Student: The target is a bacterial acyl carrier protein: MLPEIQSVFRDVFDDDTIVVERQTTAADVEQWDSLMHVTLMVHIERKFGVRFSSSEVSKLKNVGELVDLVTHHVQQKERGGAP

The starting design is a 94-residue minibinder: SSSERETEEVGRTLIRLSGGDLDDFERLISIDFLFHYPFYTDEELERELPNITAAVAAILRQFRAAGLGPMSEAEIERLAERVLEGVVEFLRNR

This is the structural model for those sequences.
């Protein structure tokens, strides 16, 4: 999941040199301000077909928690999509 | 002023990201504002509430001005208060 999330960062920031790790925070990435934060969340939601609440997003401390949140929602969506 | 320009840019971006859906627009406003105010004390937050409420209302007026949802001034005020209540509740229980 982390490589897929890094791909979204690179697309949203238009910078294919961006590297993110689980401990990466918004303070570690110069371009990561509030509007880019919202933009990242929306692009992730669209890419993975998921939807986050504002509460869930606001609790995130780092990229690792974002990866875990995306993984959780993707698993929920796959279970709920059974015939 | 630079503050007004910044608020207008926020509104345009959130309108685009929401796809013109009001419920998504409100959610995105909350995400944006909670990114800004994570470290306010209860006293600082209480002091800033009128300014935050006015900023949220201004952003909601941009959504209306874009033709995406007819809203009265009373409805805009109610929606701004709802967004702000959610923000305050989250910050107090963090």
């Amino acid at each position: 999941m982390l490589p897929e999330i890094q791909s979204v960062f690179r697309d949203v920031f238009d910078d294919d040199t961006i590297v993110v790790e689980r401990q990466t925070t918004a303070a570690d990435v110069e371009q990561w301000d509030s509007l880019m934060h919202v933009t990242l969340m929306v692009h992730i939601e669209r890419k993975f077909g998921v939807r986050f609440s504002s509460s869930e997003v606001s609790k995130l401390k780092n990229v690792g928690e974002l990866v875990d949140l995306v993984t959780h929602h993707v698993q929920q969506k796959e279970r709920g999509g059974a015939p | 002023s630079s503050s007004e320009r910044e608020t207008e840019e926020v509104g345009r971006t959130l309108i685009r990201l929401s796809g013109g859906d009001l419920d998504d627009f409100e959610r995105l406003i909350s995400i944006d504002f909670l990114f800004h105010y994570p470290f306010y004390t209860d006293e600082e937050l209480e002091r800033e509430l009128p300014n935050i409420t006015a900023a949220v209302a201004a952003i909601l007026r941009q959504f209306r001005a874009a033709g995406l949802g007819p809203m009265s001034e009373a409805e805009i005020e109610r929606l701004a208060e709802r967004v702000l209540e959610g923000v305050v509740e989250f910050l107090r229980n963090r």

Where do they meet?

Tutor: Binder helices 1 and 2 cover a helical, hydrophobic patch formed by the target's L35, V38 and V42, with its charged E45 and R51 alongside. Binder helix 4 reaches target S58 and K59. All structures and binding changes here are predictions, not measurements.

Student: Round 1 is D32F+L84A. Binder D32 hydrogen-bonds to target S34, while L84 has no lasting target contact. What happens?

Tutor: The pair is computed to be favorable and becomes the parent, the design that further mutations build on. F32 lies against target S34, L35 and V38; A84 stays off the interface. The ring probably suits this greasy patch better than a charge, though neither mutation is tested alone.

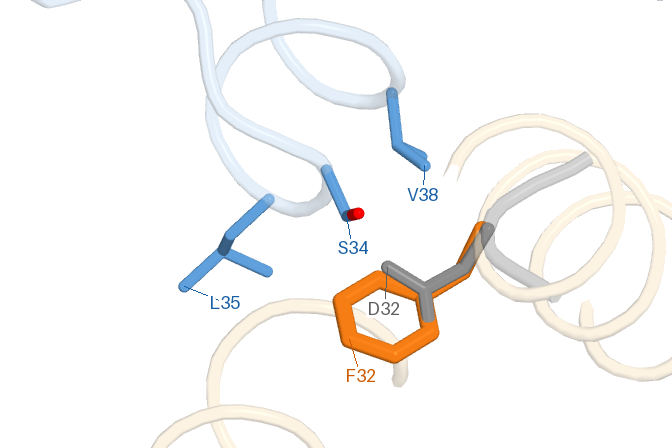
D32F beside target S34, L35 and V38, with the old side chain gray, the new one orange and target residues blue. Throughout, dashed lines are the polar contacts of just the one model drawn; the discussion ignores those that don't recur across predictions.

Student: Round 2, R27S+F32L, changes that ring and binder R27, which forms a salt bridge with target E45, rests against R51 and hydrogen-bonds to the F52 backbone.

Tutor: This is predicted to be severely damaging, so the parent stays. No reliable bound arrangement emerges. Serine lacks arginine's reach and charge, and leucine offers less surface than phenylalanine; either loss could matter.

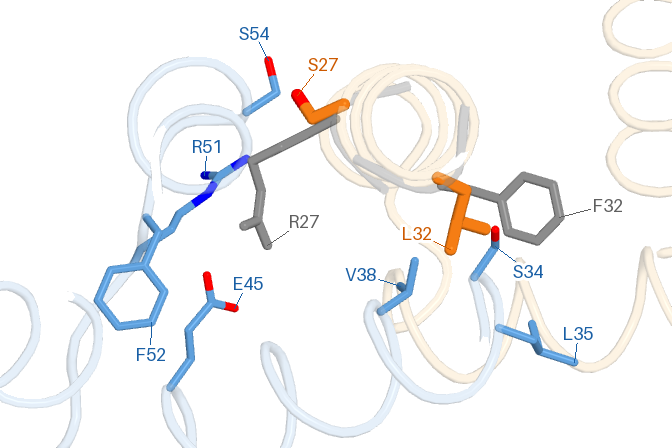
R27S+F32L laid onto the parent's pose, with target S34, L35, V38, E45, R51 and F52.

Student: And D24W+I31L in round 3? Binder D24 pairs with target R51, and I31 touches target V38, S54 and V57.

Tutor: It is computed to be strongly unfavorable and is dropped. W24 leans on R51 without a salt bridge, L31 keeps only S54, and neighboring binder residues lose contacts with target V38 and V42. The altered branching at 31 may loosen the central packing, but tryptophan could contribute.

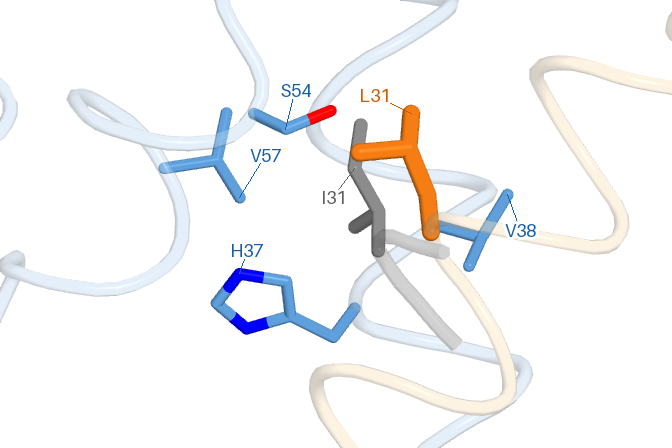
I31L with target H37, V38, S54 and V57.

Student: Round 4 tries L14F+L17W. Both leucines touch target V38; L17 also meets target T39 and V42 and makes a backbone hydrogen bond to R46.

Tutor: The prediction is heavily damaging, leaving the parent in place. F14 retains V38, whereas W17 trades it for packing against target H43 and R46. Binder V10 loses target L35. Perhaps the added bulk keeps helix 1 from seating well.

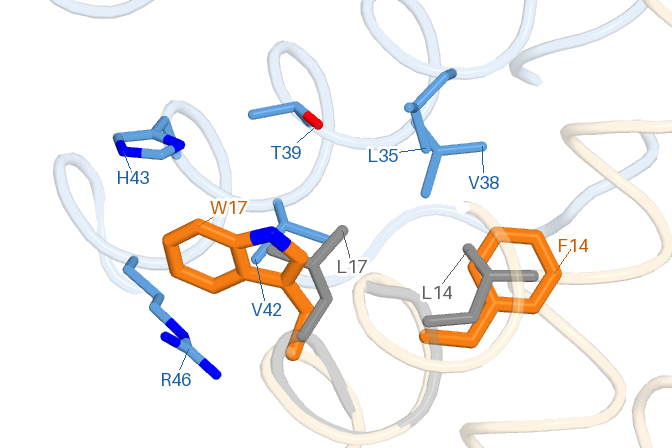
L14F+L17W with target L35, V38, T39, V42, H43 and R46.

Student: Round 5, L17V+H36S, shrinks that same L17 along with binder H36, which only grazes target S34 in this parent.

Tutor: Computed to be unfavorable, it is set aside. S36 hydrogen-bonds to S34, and V17 keeps target V42 and the backbone bond but loses V38 and T39. Valine seems too short to span the patch.

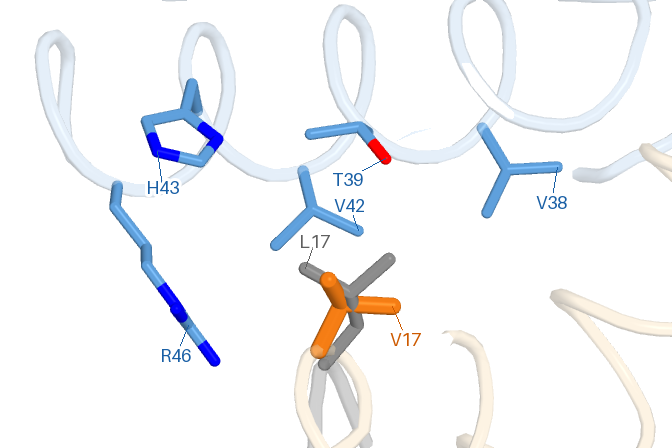
L17V with target V38, T39, V42, H43 and R46.

Student: What about L17E+L28I in round 6? Binder L28, like L17, sits against target V38 and V42.

Tutor: That is predicted to be damaging and is not kept. E17 preserves leucine's contacts, while I28 loses V42. The cost could come from that gap, from placing a charge against nonpolar surface, or both.

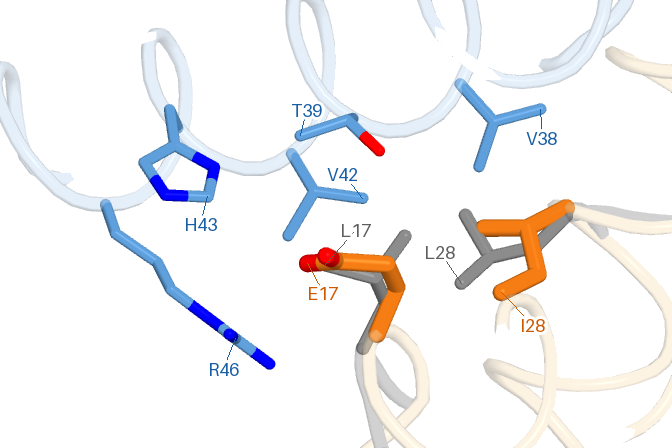
L17E+L28I with target V38, T39, V42, H43 and R46.

Student: Round 7 is S2L+L79R, in a binder loop and helix 4. Neither original residue holds a contact with the target.

Tutor: The combination is predicted to be advantageous and becomes the parent. Neither replacement engages the target steadily, so contacts don't explain the gain.

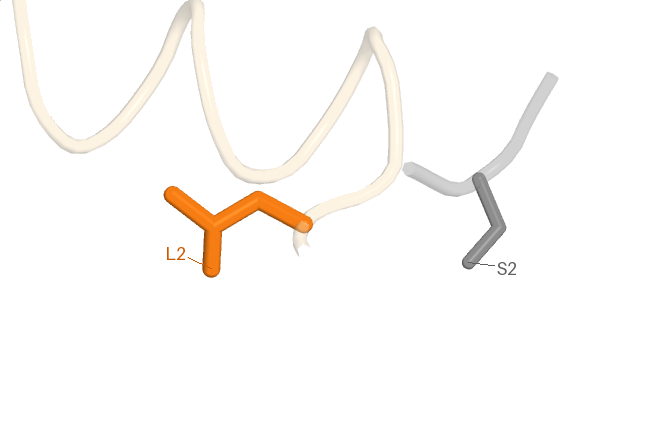
S2L, with the old binder laid onto the new pose and no target residue close enough to draw.

Student: In round 8, F90L replaces a binder ring that now rests on target S55, S58 and K59.

Tutor: It is predicted to be tolerated, with little change, and the parent keeps F90. L90 touches only S55, suggesting that the other contacts at this edge add little.

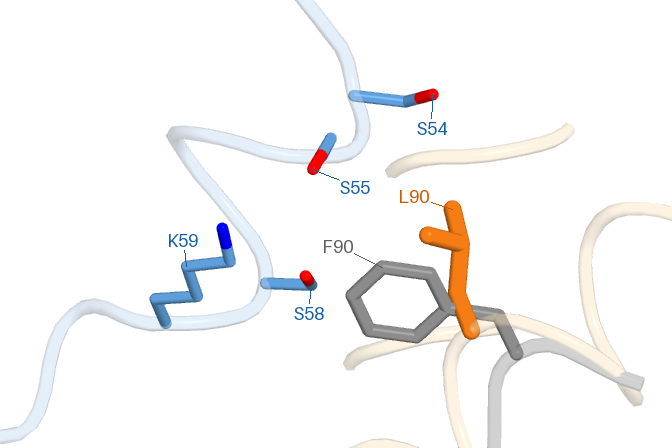
F90L with target S54, S55, S58 and K59.

Student: Round 9 brings P38R, at a binder loop proline with no stable target contact. How does it fare?

Tutor: It is computed to be favorable, giving a new parent. R38 merely brushes target A26, and binder F35 loses target W32. Altered loop flexibility or charge might help, but the contacts offer no clear reason.

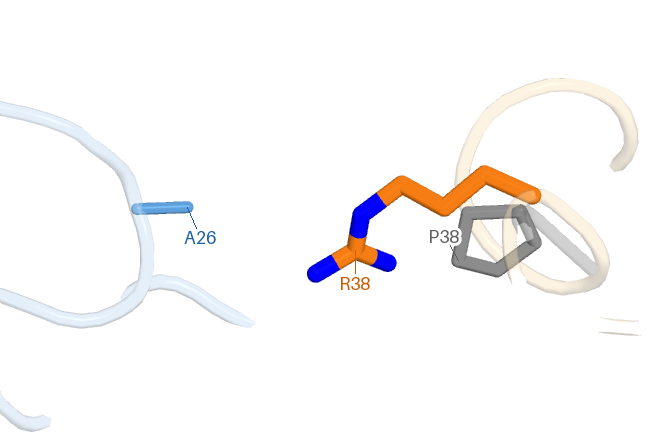
P38R with target A26.

Student: Round 10 is I31Y+H36S. Binder I31 touches target V38, S54 and V57, and H36 now packs against and hydrogen-bonds to target S34.

Tutor: The computed effect is about neutral, so the parent stands. Y31 meets target M41 and V57 and hydrogen-bonds to E45 and the F52 backbone, while S36 still bonds to S34. Binder R27 loses its own bond to F52, so gains and losses may cancel.

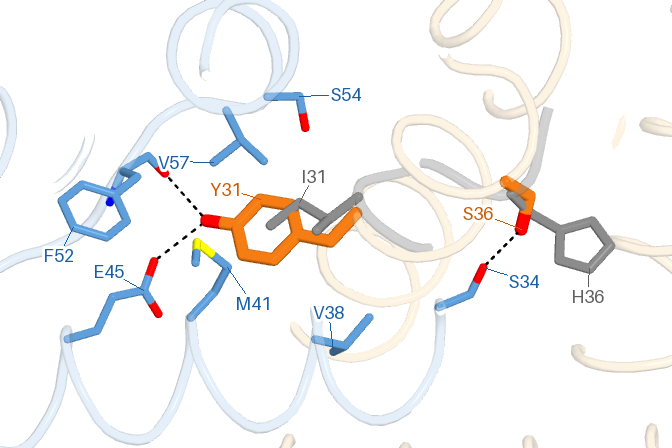
I31Y+H36S with target S34, V38, M41, E45, F52, S54 and V57.

Student: What of F35L in round 11? Binder F35 covers target A26, D33, S34 and H37.

Tutor: This single mutation is predicted to be very damaging and is discarded. Leucine holds S34 and H37 but loses A26 and D33. The broad ring is probably needed to reach across them all.

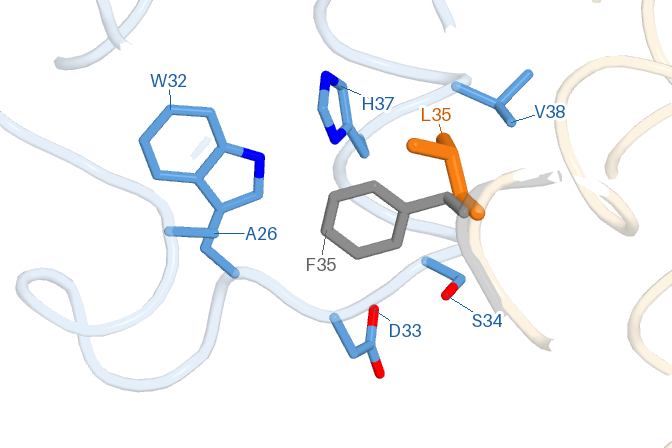
F35L with target A26, W32, D33, S34, H37 and V38.

Student: Round 12 replaces the same ring with methionine, F35M.

Tutor: It is computed to be unfavorable, though less so than leucine, and F35 stays. Methionine also retains only target S34 and H37. Its flexibility may allow a better fit than leucine's, without replacing the flat aromatic surface.

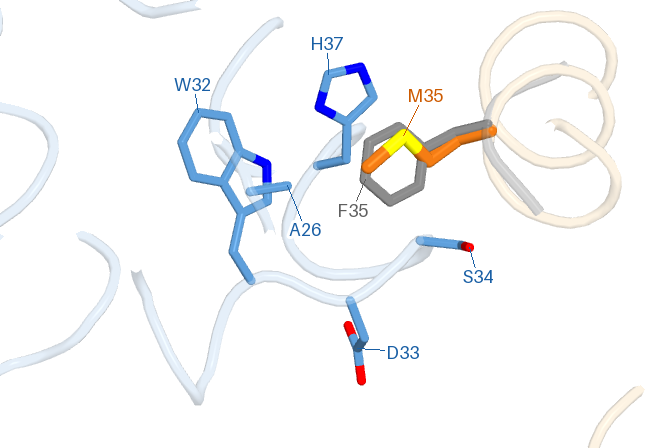
F35M with target A26, W32, D33, S34 and H37.

Student: Round 13, D24Y, changes the binder aspartate paired with target R51.

Tutor: Tyrosine is predicted to be tolerated, leaving the parent as it is. It packs against target E45 and R51 and hydrogen-bonds to E45, while binder R27 loses its salt bridge there. The new contacts may offset the lost charge pairs.

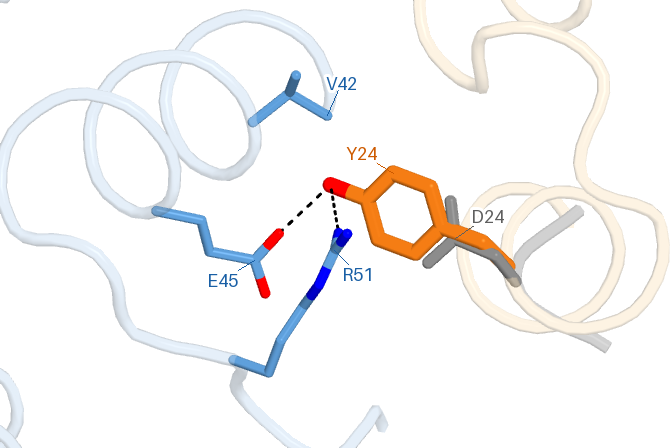
D24Y with target V42, E45 and R51.

Student: Round 14 combines L14Y+F90Q. Binder L14 touches target V38, and F90 lies on target S55, S58 and K59.

Tutor: Together they are computed to be unfavorable and are left behind. Y14 keeps V38 and adds packing on target L35 and a hydrogen bond to its backbone, yet binder L17 and F32 lose V38. Q90 keeps only S55. Since leucine at 90 does likewise without penalty, crowding at 14 is plausible, though glutamine's polarity could also matter.

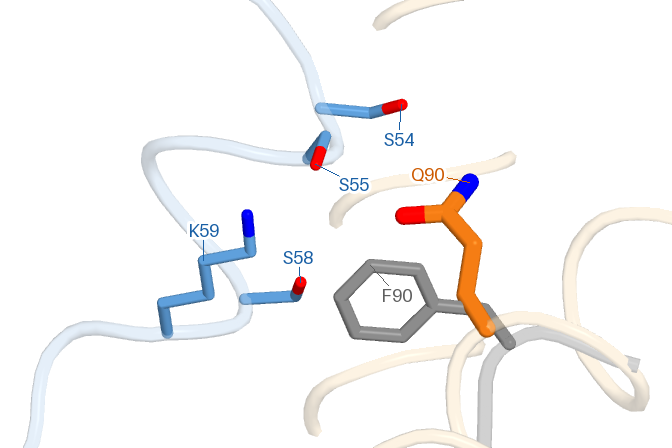
F90Q with target S54, S55, S58 and K59.

Student: And round 15, D24S, again at the salt bridge to target R51?

Tutor: Predicted binding is essentially unchanged, and D24 stays. Serine hardly reaches R51, which suggests that this bridge is dispensable even without replacement contacts.

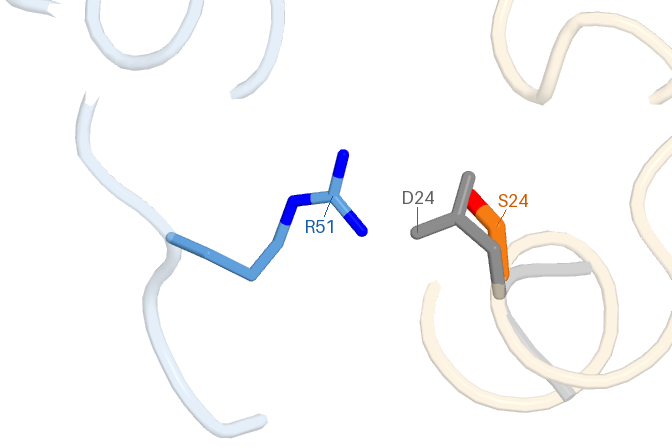
D24S with target R51.

Student: Round 16 is A66E+N93S, in binder helices 3 and 4, both without persistent target contacts.

Tutor: The pair is predicted to be tolerated but brings no gain and is not adopted. Both positions remain off the interface, which probably explains it.

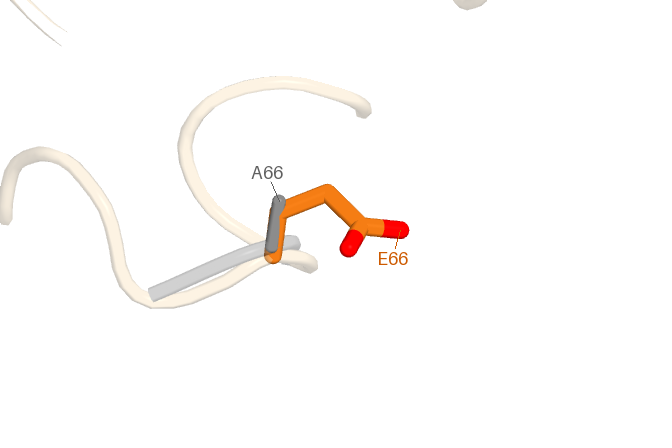
A66E, with no target residue close enough to draw.

Student: Which design ranks highest overall?

Tutor: The round 9 parent, carrying S2L+D32F+P38R+L79R+L84A, is computed to be far more favorable than the start: SLSERETEEVGRTLIRLSGGDLDDFERLISIFFLFHYRFYTDEELERELPNITAAVAAILRQFRAAGLGPMSEAEIERRAERVAEGVVEFLRNR

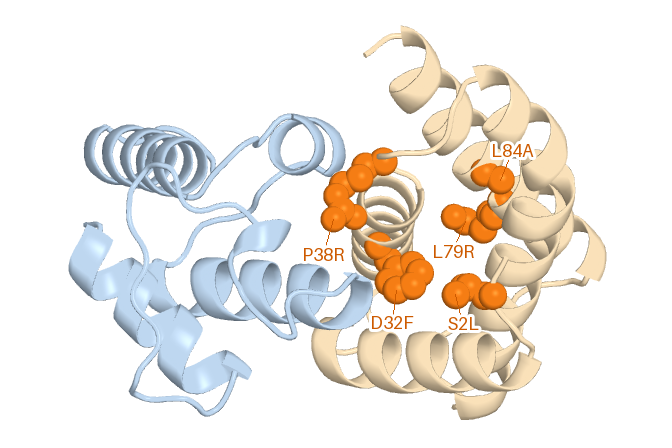
The final complex, with the target pale blue, the binder pale orange and side chains that differ from the start as orange spheres.

Student: So what does this target want from a binder?

Tutor: The predictions favor closely fitted hydrophobic cover over target L35, V38 and V42: leucines at binder 14, 17 and 28, isoleucine at 31 and phenylalanine at 32, with binder R27 reaching target E45 alongside. Those preferences come from paired mutations, and tyrosine can also fit at 31. The clearest single preference is phenylalanine at binder 35, spanning target A26, D33, S34 and H37. Arginine is favored over proline at binder 38, while 24 is permissive and 90 accepts leucine. The predictions argue against losing the ring at 35 and, less certainly, against bulky rings at 14 and 17, a short or charged side chain at 17, or altered branching at 28 and 31.